The target is the bacterial citrate lyase beta subunit: MLTRLPRLIGIALGAEDYVRNLRTERSPEGVELLFARCSILQAARSAGIQAFDTVYSDANNEEGFLREAAHIKQLGFDGKSLINPRQIELLHNLYAPTQKEVNHAKLVVEAAEASAREGRGVVSLNGKMVDSPVIERARLVLSRAELSGIREE

The starting design is a 90-residue minibinder: GDDDYSNSLIPGMPTLNGDKITQIVAVKAKSKKNALKLLEKKEKYAKELVKKKPTKALKVALKAIKALRKLVKKAKDMPGSFEITKEYTQ

Co-folded model of the target and the binder:
Amino acid sequence: MLTRLPRLIGIALGAEDYVRNLRTERSPEGVELLFARCSILQAARSAGIQAFDTVYSDANNEEGFLREAAHIKQLGFDGKSLINPRQIELLHNLYAPTQKEVNHAKLVVEAAEASAREGRGVVSLNGKMVDSPVIERARLVLSRAELSGIREE
Amino acid sequence: GDDDYSNSLIPGMPTLNGDKITQIVAVKAKSKKNALKLLEKKEKYAKELVKKKPTKALKVALKAIKALRKLVKKAKDMPGSFEITKEYTQ
């Protein structure tokens, strides 16, 4: 397995070549990369594979790294390529859910499992309807919590 | 001391699906020597992080970095990038 690149590890063309071809430059907000990032995400979801964002090339700028990483996490990326080893901790901490998020996700998933055991119908939590996208996001939160060592309190 | 010079790529987060933990790790560098240097730095940092907080994510990341470093050491050349996918049952 020495020669095949992963499908859409997020940056097949590299961000620098991409912006050069557009005759523009990278920005802190990343508006110039939004189309490429969303296109990679759609492809990854369609193929059932992970999507990883480009490196943050200013290796010593932790604030800039976190700002960009938070942005791509919000877009839906599974992670981000890291150029500086110190970014490992920053990324892992960013992707770890909060205790509050974990506790809520547990309640959502438990409600969904209880409803499934009784057949079907509306999943309800605290008197409110909970639909499939909310349940799916809750499962993602619990997955990340387990990987991060965070438990319900 | 922690300045990075190359196109090193390590997808940062493992994923969990059922009992399986999957970690994709890659390195991209101009040469085998540069790739090994980058992986050595990341391995050292990951070891320190595991000591500080031994989460499944960090332990898997460390194992994957070590495995990729071994793969790069055995390669005859550097074909632009190396990648491994590791799967663990918890």

The site combines a target strand running from Gly79 to Leu82, nearby Phe52, a helical stretch from Pro85 to Tyr95, and another helix around Leu147. The binder lays its first strand alongside the target strand and rests its two helices against the helical surfaces. Every structure and outcome here is computed, and none has been checked by experiment.

What happens when we change Ile10 to Gln in the binder's first strand?

Result: The substitution is predicted to be tolerated, and the starting design remains the current lead. Gln10 keeps the backbone hydrogen bond to target Leu82 and adds packing against Leu82 and Ile88. Binder Lys42 loses its own bond to Leu82, so gains and losses may cancel.

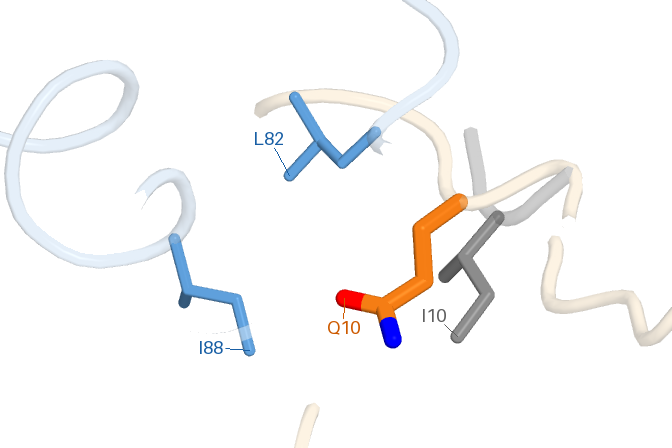
Ile10 to Gln beside Leu82 and Ile88, with the old side chain gray, the new one orange and target residues blue. In every panel, a dashed line is a polar contact in that particular model; the text counts only contacts that most of the models share.

What about Pro79 to Phe, in a binder loop?

Result: This mutant ranks far worse and is dropped. Pro79 has no lasting contact with the target, yet the mutant cannot be placed reliably. Contacts do not explain this, though proline's rigidity may support the binder's fold.

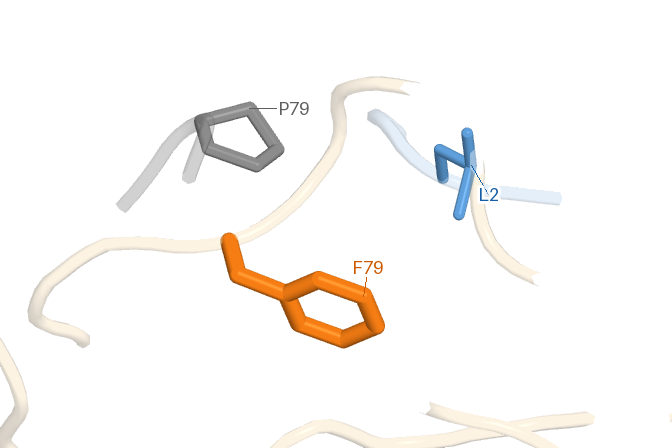
Pro79 to Phe, overlaid on the earlier pose, with target Leu2.

Back in the first strand, how does Ile10 to Thr fare?

Result: It is predicted to boost binding greatly and becomes the current lead. The backbone bond at position 10 moves from target Leu82 to Lys80, Thr10 nestles against target Leu82 and Leu91, and binder Ser8 now pairs with Leu82. Threonine suits strands, and the benefit may come from this altered register, meaning which residues pair across the two strands.

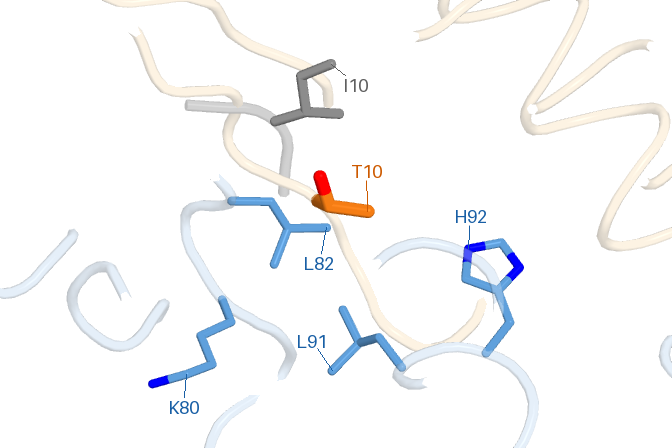
Ile10 to Thr among target Lys80, Leu82, Leu91 and His92.

Suppose we combine Ser8 to Thr in that strand with Met13 to Pro in the following loop?

Result: The pair is predicted to be very damaging and is discarded. Thr8 loses the backbone bond to target Leu82, while Pro13 meets target Tyr95 in place of Ala96, Arg144 and Leu147. The binder shifts, and its Thr10 lets go of target Lys80. Proline lacks a backbone amide hydrogen and may disrupt pairing, but either substitution could be responsible.

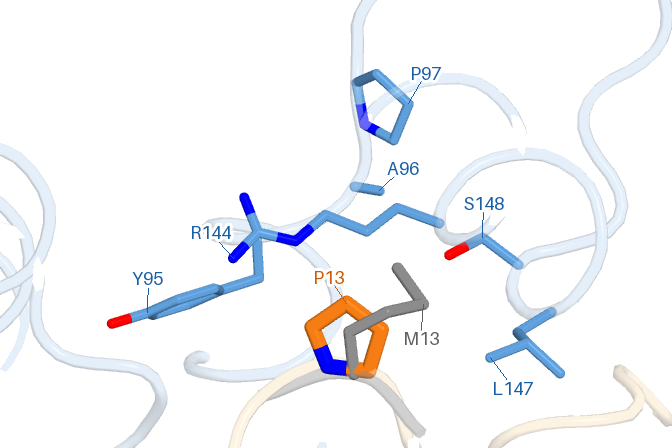
Met13 to Pro near target Tyr95, Ala96, Arg144 and Leu147.

What does Leu9 to Trp do in the first strand?

Result: It is computed to be unfavorable, so Leu9 stays. Leucine lies against target Phe52, whereas tryptophan only grazes target Leu82, and binder Thr10 loses its backbone bond and packing. The large ring seems to fit this strand arrangement poorly.

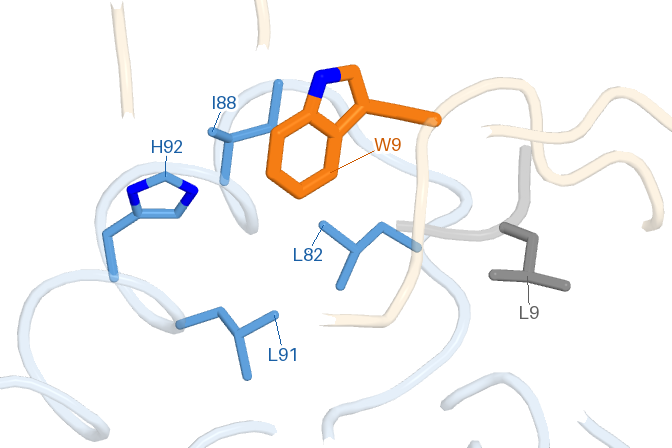
Leu9 to Trp, with the old binder overlaid on the new pose, near target Leu82, Ile88, Leu91 and His92.

How about Pro11 to Gln in the first strand, together with Leu58 to Tyr in the second helix?

Result: The mutant ranks better, and both substitutions enter the current lead. The pose shifts: Gln11 pairs its backbone with target Lys80 and hydrogen-bonds to His92, binder Leu9 pairs with target Leu82, and Thr10 takes over the contact with target Phe52. Tyr58 touches His92 as leucine did. Replacing proline frees a backbone amide for pairing, a plausible cause, although neither substitution is tested alone.

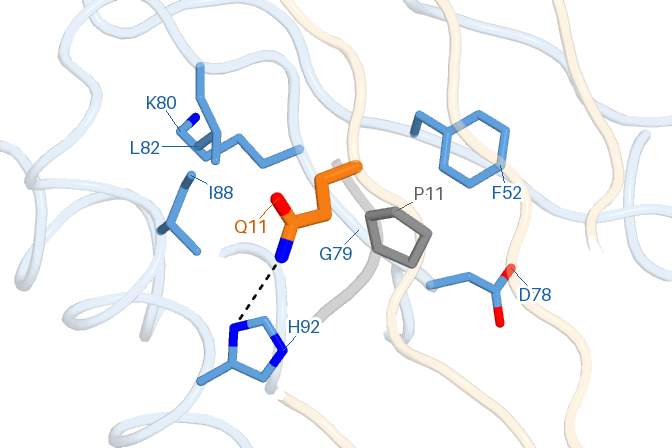
Pro11 to Gln with target Phe52, Lys80, Leu82 and His92.

What follows from Thr10 to Ile in the strand plus Tyr45 to Gln in the first helix?

Result: The ranking is about level, and the current lead stands. Ile10 still touches target Phe52 and Ser81 but has no hydroxyl to bond with Ser81. Gln45 retains target Pro85 and Ile88 while giving up Arg86 and Glu89. New contacts, including a salt bridge from binder Lys53 to target Glu152, may compensate.

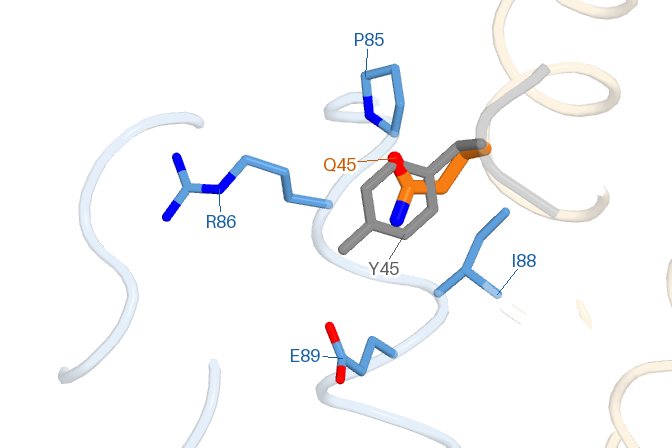
Tyr45 to Gln facing target Pro85, Arg86, Ile88 and Glu89.

One turn along that helix, what is the effect of Leu49 to Phe?

Result: It is predicted to diminish binding sharply, so leucine is retained. Both side chains reach target Ile88 and Glu89, but with Phe49, binder Lys42 and Tyr45 lose Ile88, and Tyr45 loses its hydrogen bond to Glu89. The bulkier ring probably pushes its neighbors out of place.

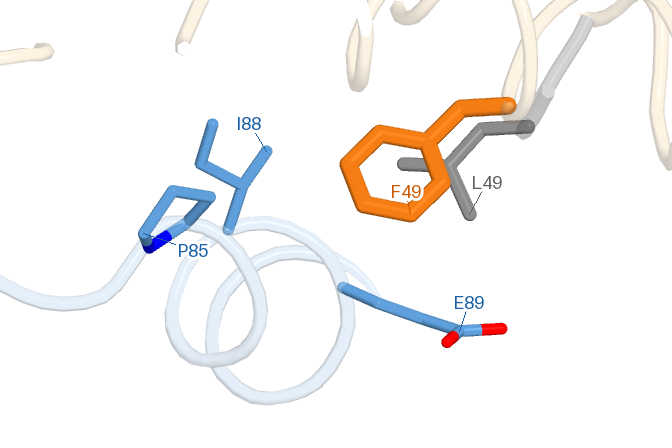
Leu49 to Phe beside target Pro85, Ile88 and Glu89.

What if the strand substitution Thr10 to Ile is made alone?

Result: It is computed to be neutral, and Thr10 stays. Packing against target Phe52 and Ser81 survives without the hydrogen bond to Ser81. That bond appears dispensable, and threonine's earlier advantage seems to depend on the surrounding sequence and pose.

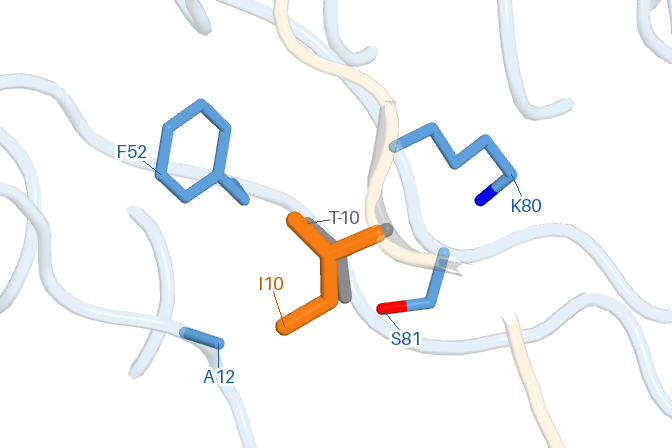
Thr10 to Ile near target Ala12, Phe52, Lys80 and Ser81.

In the binder's fourth strand, how does Glu87 to Met compare?

Result: The mutant ranks about the same and is not carried forward. A salt bridge to target Arg7 gives way to nonpolar contact with target Ile9, apparently an even trade.

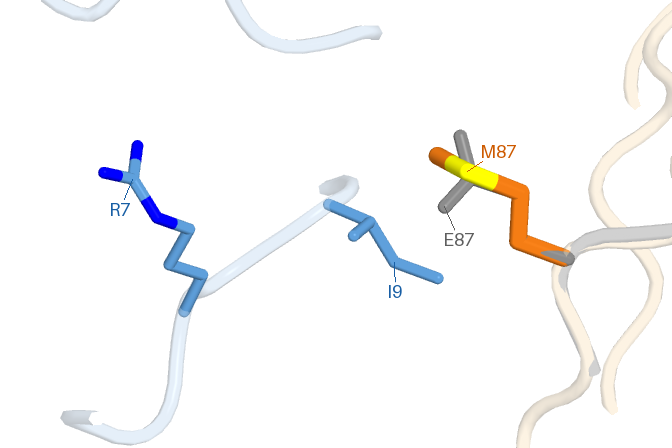
Glu87 to Met with target Arg7 and Ile9.

And Gly12 to Leu, at the end of the first strand?

Result: This is computed to be highly unfavorable, and glycine is kept. Gly12 only brushes target Gln50, Phe52, Asp78 and Gly79, and with leucine no dependable bound arrangement emerges. The position may need glycine's small size or its backbone flexibility.

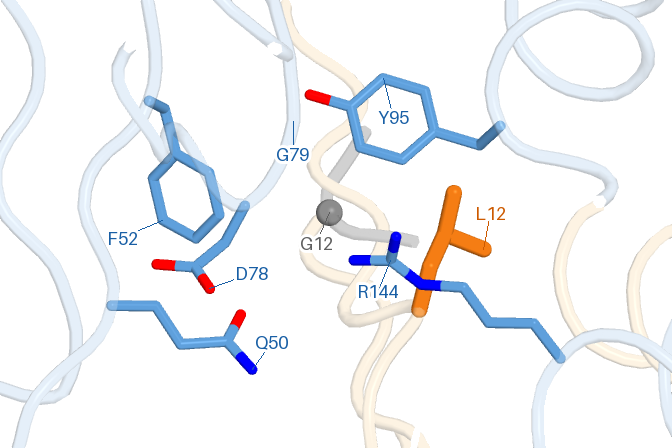
Gly12 to Leu, overlaid on the earlier pose, near target Gln50, Phe52, Asp78 and Gly79.

What comes of Lys42 to Ala in the first helix?

Result: The substitution is predicted to be advantageous and joins the current lead. Alanine keeps the contact with target Pro85 but gives up Ile88 and a hydrogen bond to the Asn84 backbone. Meanwhile binder Gln11, Leu38 and Tyr45 gain packing against target Ile88, Pro85 and Glu89, respectively. A small, helix-friendly residue may let its neighbors settle more snugly.

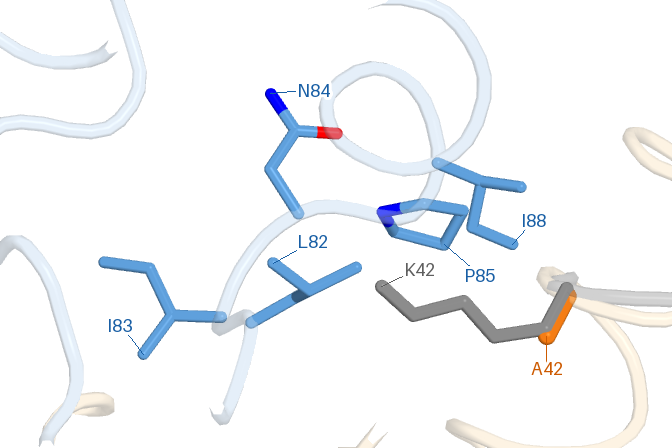
Lys42 to Ala opposite target Leu82, Asn84, Pro85 and Ile88.

Where do Ser8 to Ile and Gly12 to Val, both in the first strand, leave us?

Result: Together they rank worse, and neither is adopted. Both positions go from glancing contact to packing, Ile8 against target Val55 and Ser81, and Val12 against target Phe52 and Asp78. However, binder Gln11 loses target Leu82, and binder Glu87 loses its salt bridge. Crowding at position 12 would fit the leucine mutant too, but Ile8 may contribute.

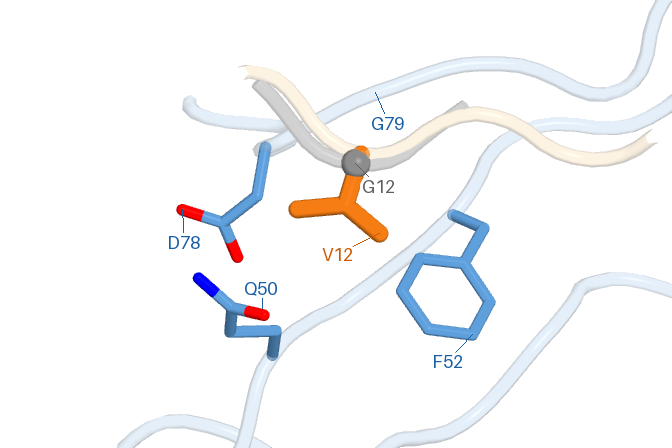
Gly12 to Val among target Gln50, Phe52, Asp78 and Gly79.

What should we expect from Leu16 to Met in the second strand with Glu87 to Leu in the fourth?

Result: The pair is predicted to be tolerated, leaving the current lead unchanged. Met16 covers target Ser143, Glu146 and Leu147 just as leucine does, consistent with their similar nonpolar character. Leu87 holds on to target Ile9 without the salt bridge to Arg7, again suggesting that the charge is optional.

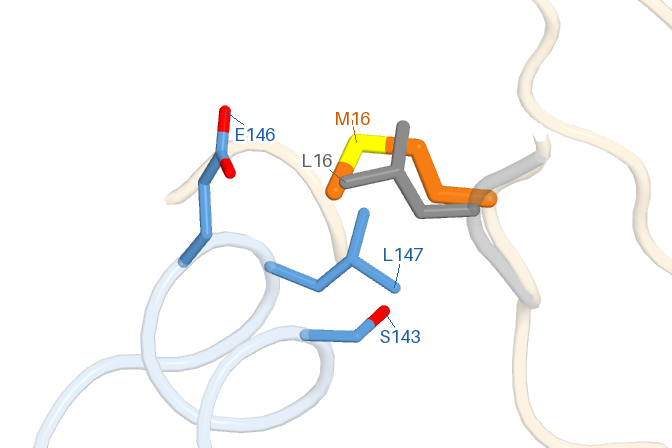
Leu16 to Met against target Ser143, Glu146 and Leu147.

How does the binder respond to Leu9 to Phe in the first strand and Lys86 to Tyr in the fourth?

Result: Its ranking hardly moves, and neither substitution is kept. Phe9 preserves the backbone bond to target Leu82 and adds packing with Leu82, Pro85 and Ile88. This may be offset as binder Leu38 and Ala42 lose Pro85 and Gln11 loses Ile88. Neither residue at position 86 engages the target consistently.

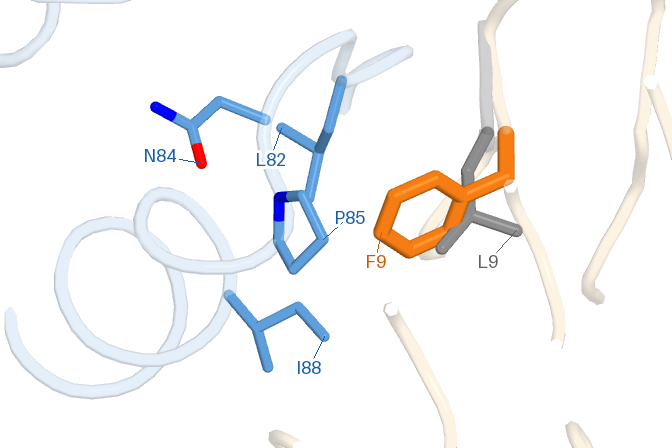
Leu9 to Phe beside target Leu82, Asn84, Pro85 and Ile88.

The best design overall carries Ile10 to Thr, Pro11 to Gln, Lys42 to Ala and Leu58 to Tyr. It ranks far better than the start, and its interface is predicted with confidence.

Its sequence is: GDDDYSNSLTQGMPTLNGDKITQIVAVKAKSKKNALKLLEKAEKYAKELVKKKPTKAYKVALKAIKALRKLVKKAKDMPGSFEITKEYTQ

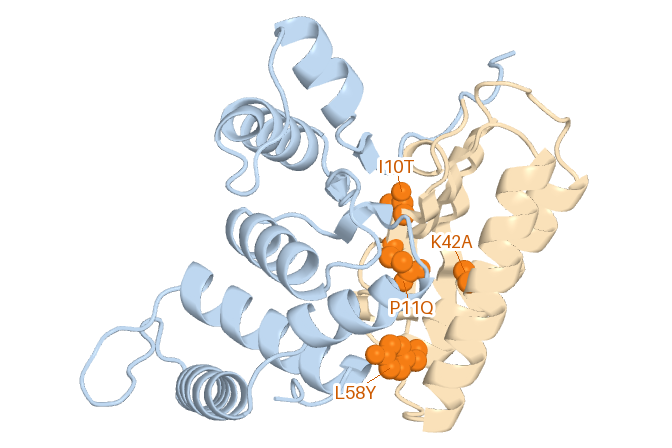
The whole final complex, with the target pale blue, the binder pale orange and side chains that differ from the start as orange spheres.

So what does this target want from a binder? The predictions favor backbone pairing, with binder positions 9, 11 and 13 bonded to target Leu82, Lys80 and Asp78. In that arrangement, position 10 accepts Thr or Ile against target Phe52, position 9 accepts Leu or Phe, and position 12 is best left as glycine. Gln11 and Tyr58, favored as a pair, both meet target His92.

Against the target helix beginning at Pro85, the predictions favor a small residue at binder position 42 and leucine at 49. Nonpolar binder side chains cover the other helical surfaces, Met13 at target Leu91 and Tyr95, and Leu16, Ile21 and Ala57 at target Leu147. The salt bridge from binder Glu87 appears replaceable.

The binder substitutions to avoid are Leu at 12, Phe at 49 or 79, and Trp at 9, at least in the earlier register. Val at 12 and Pro at 13 are also suspect, though each is seen only alongside another substitution. Added contacts at one position seem to count for little when they cost neighboring residues their fit.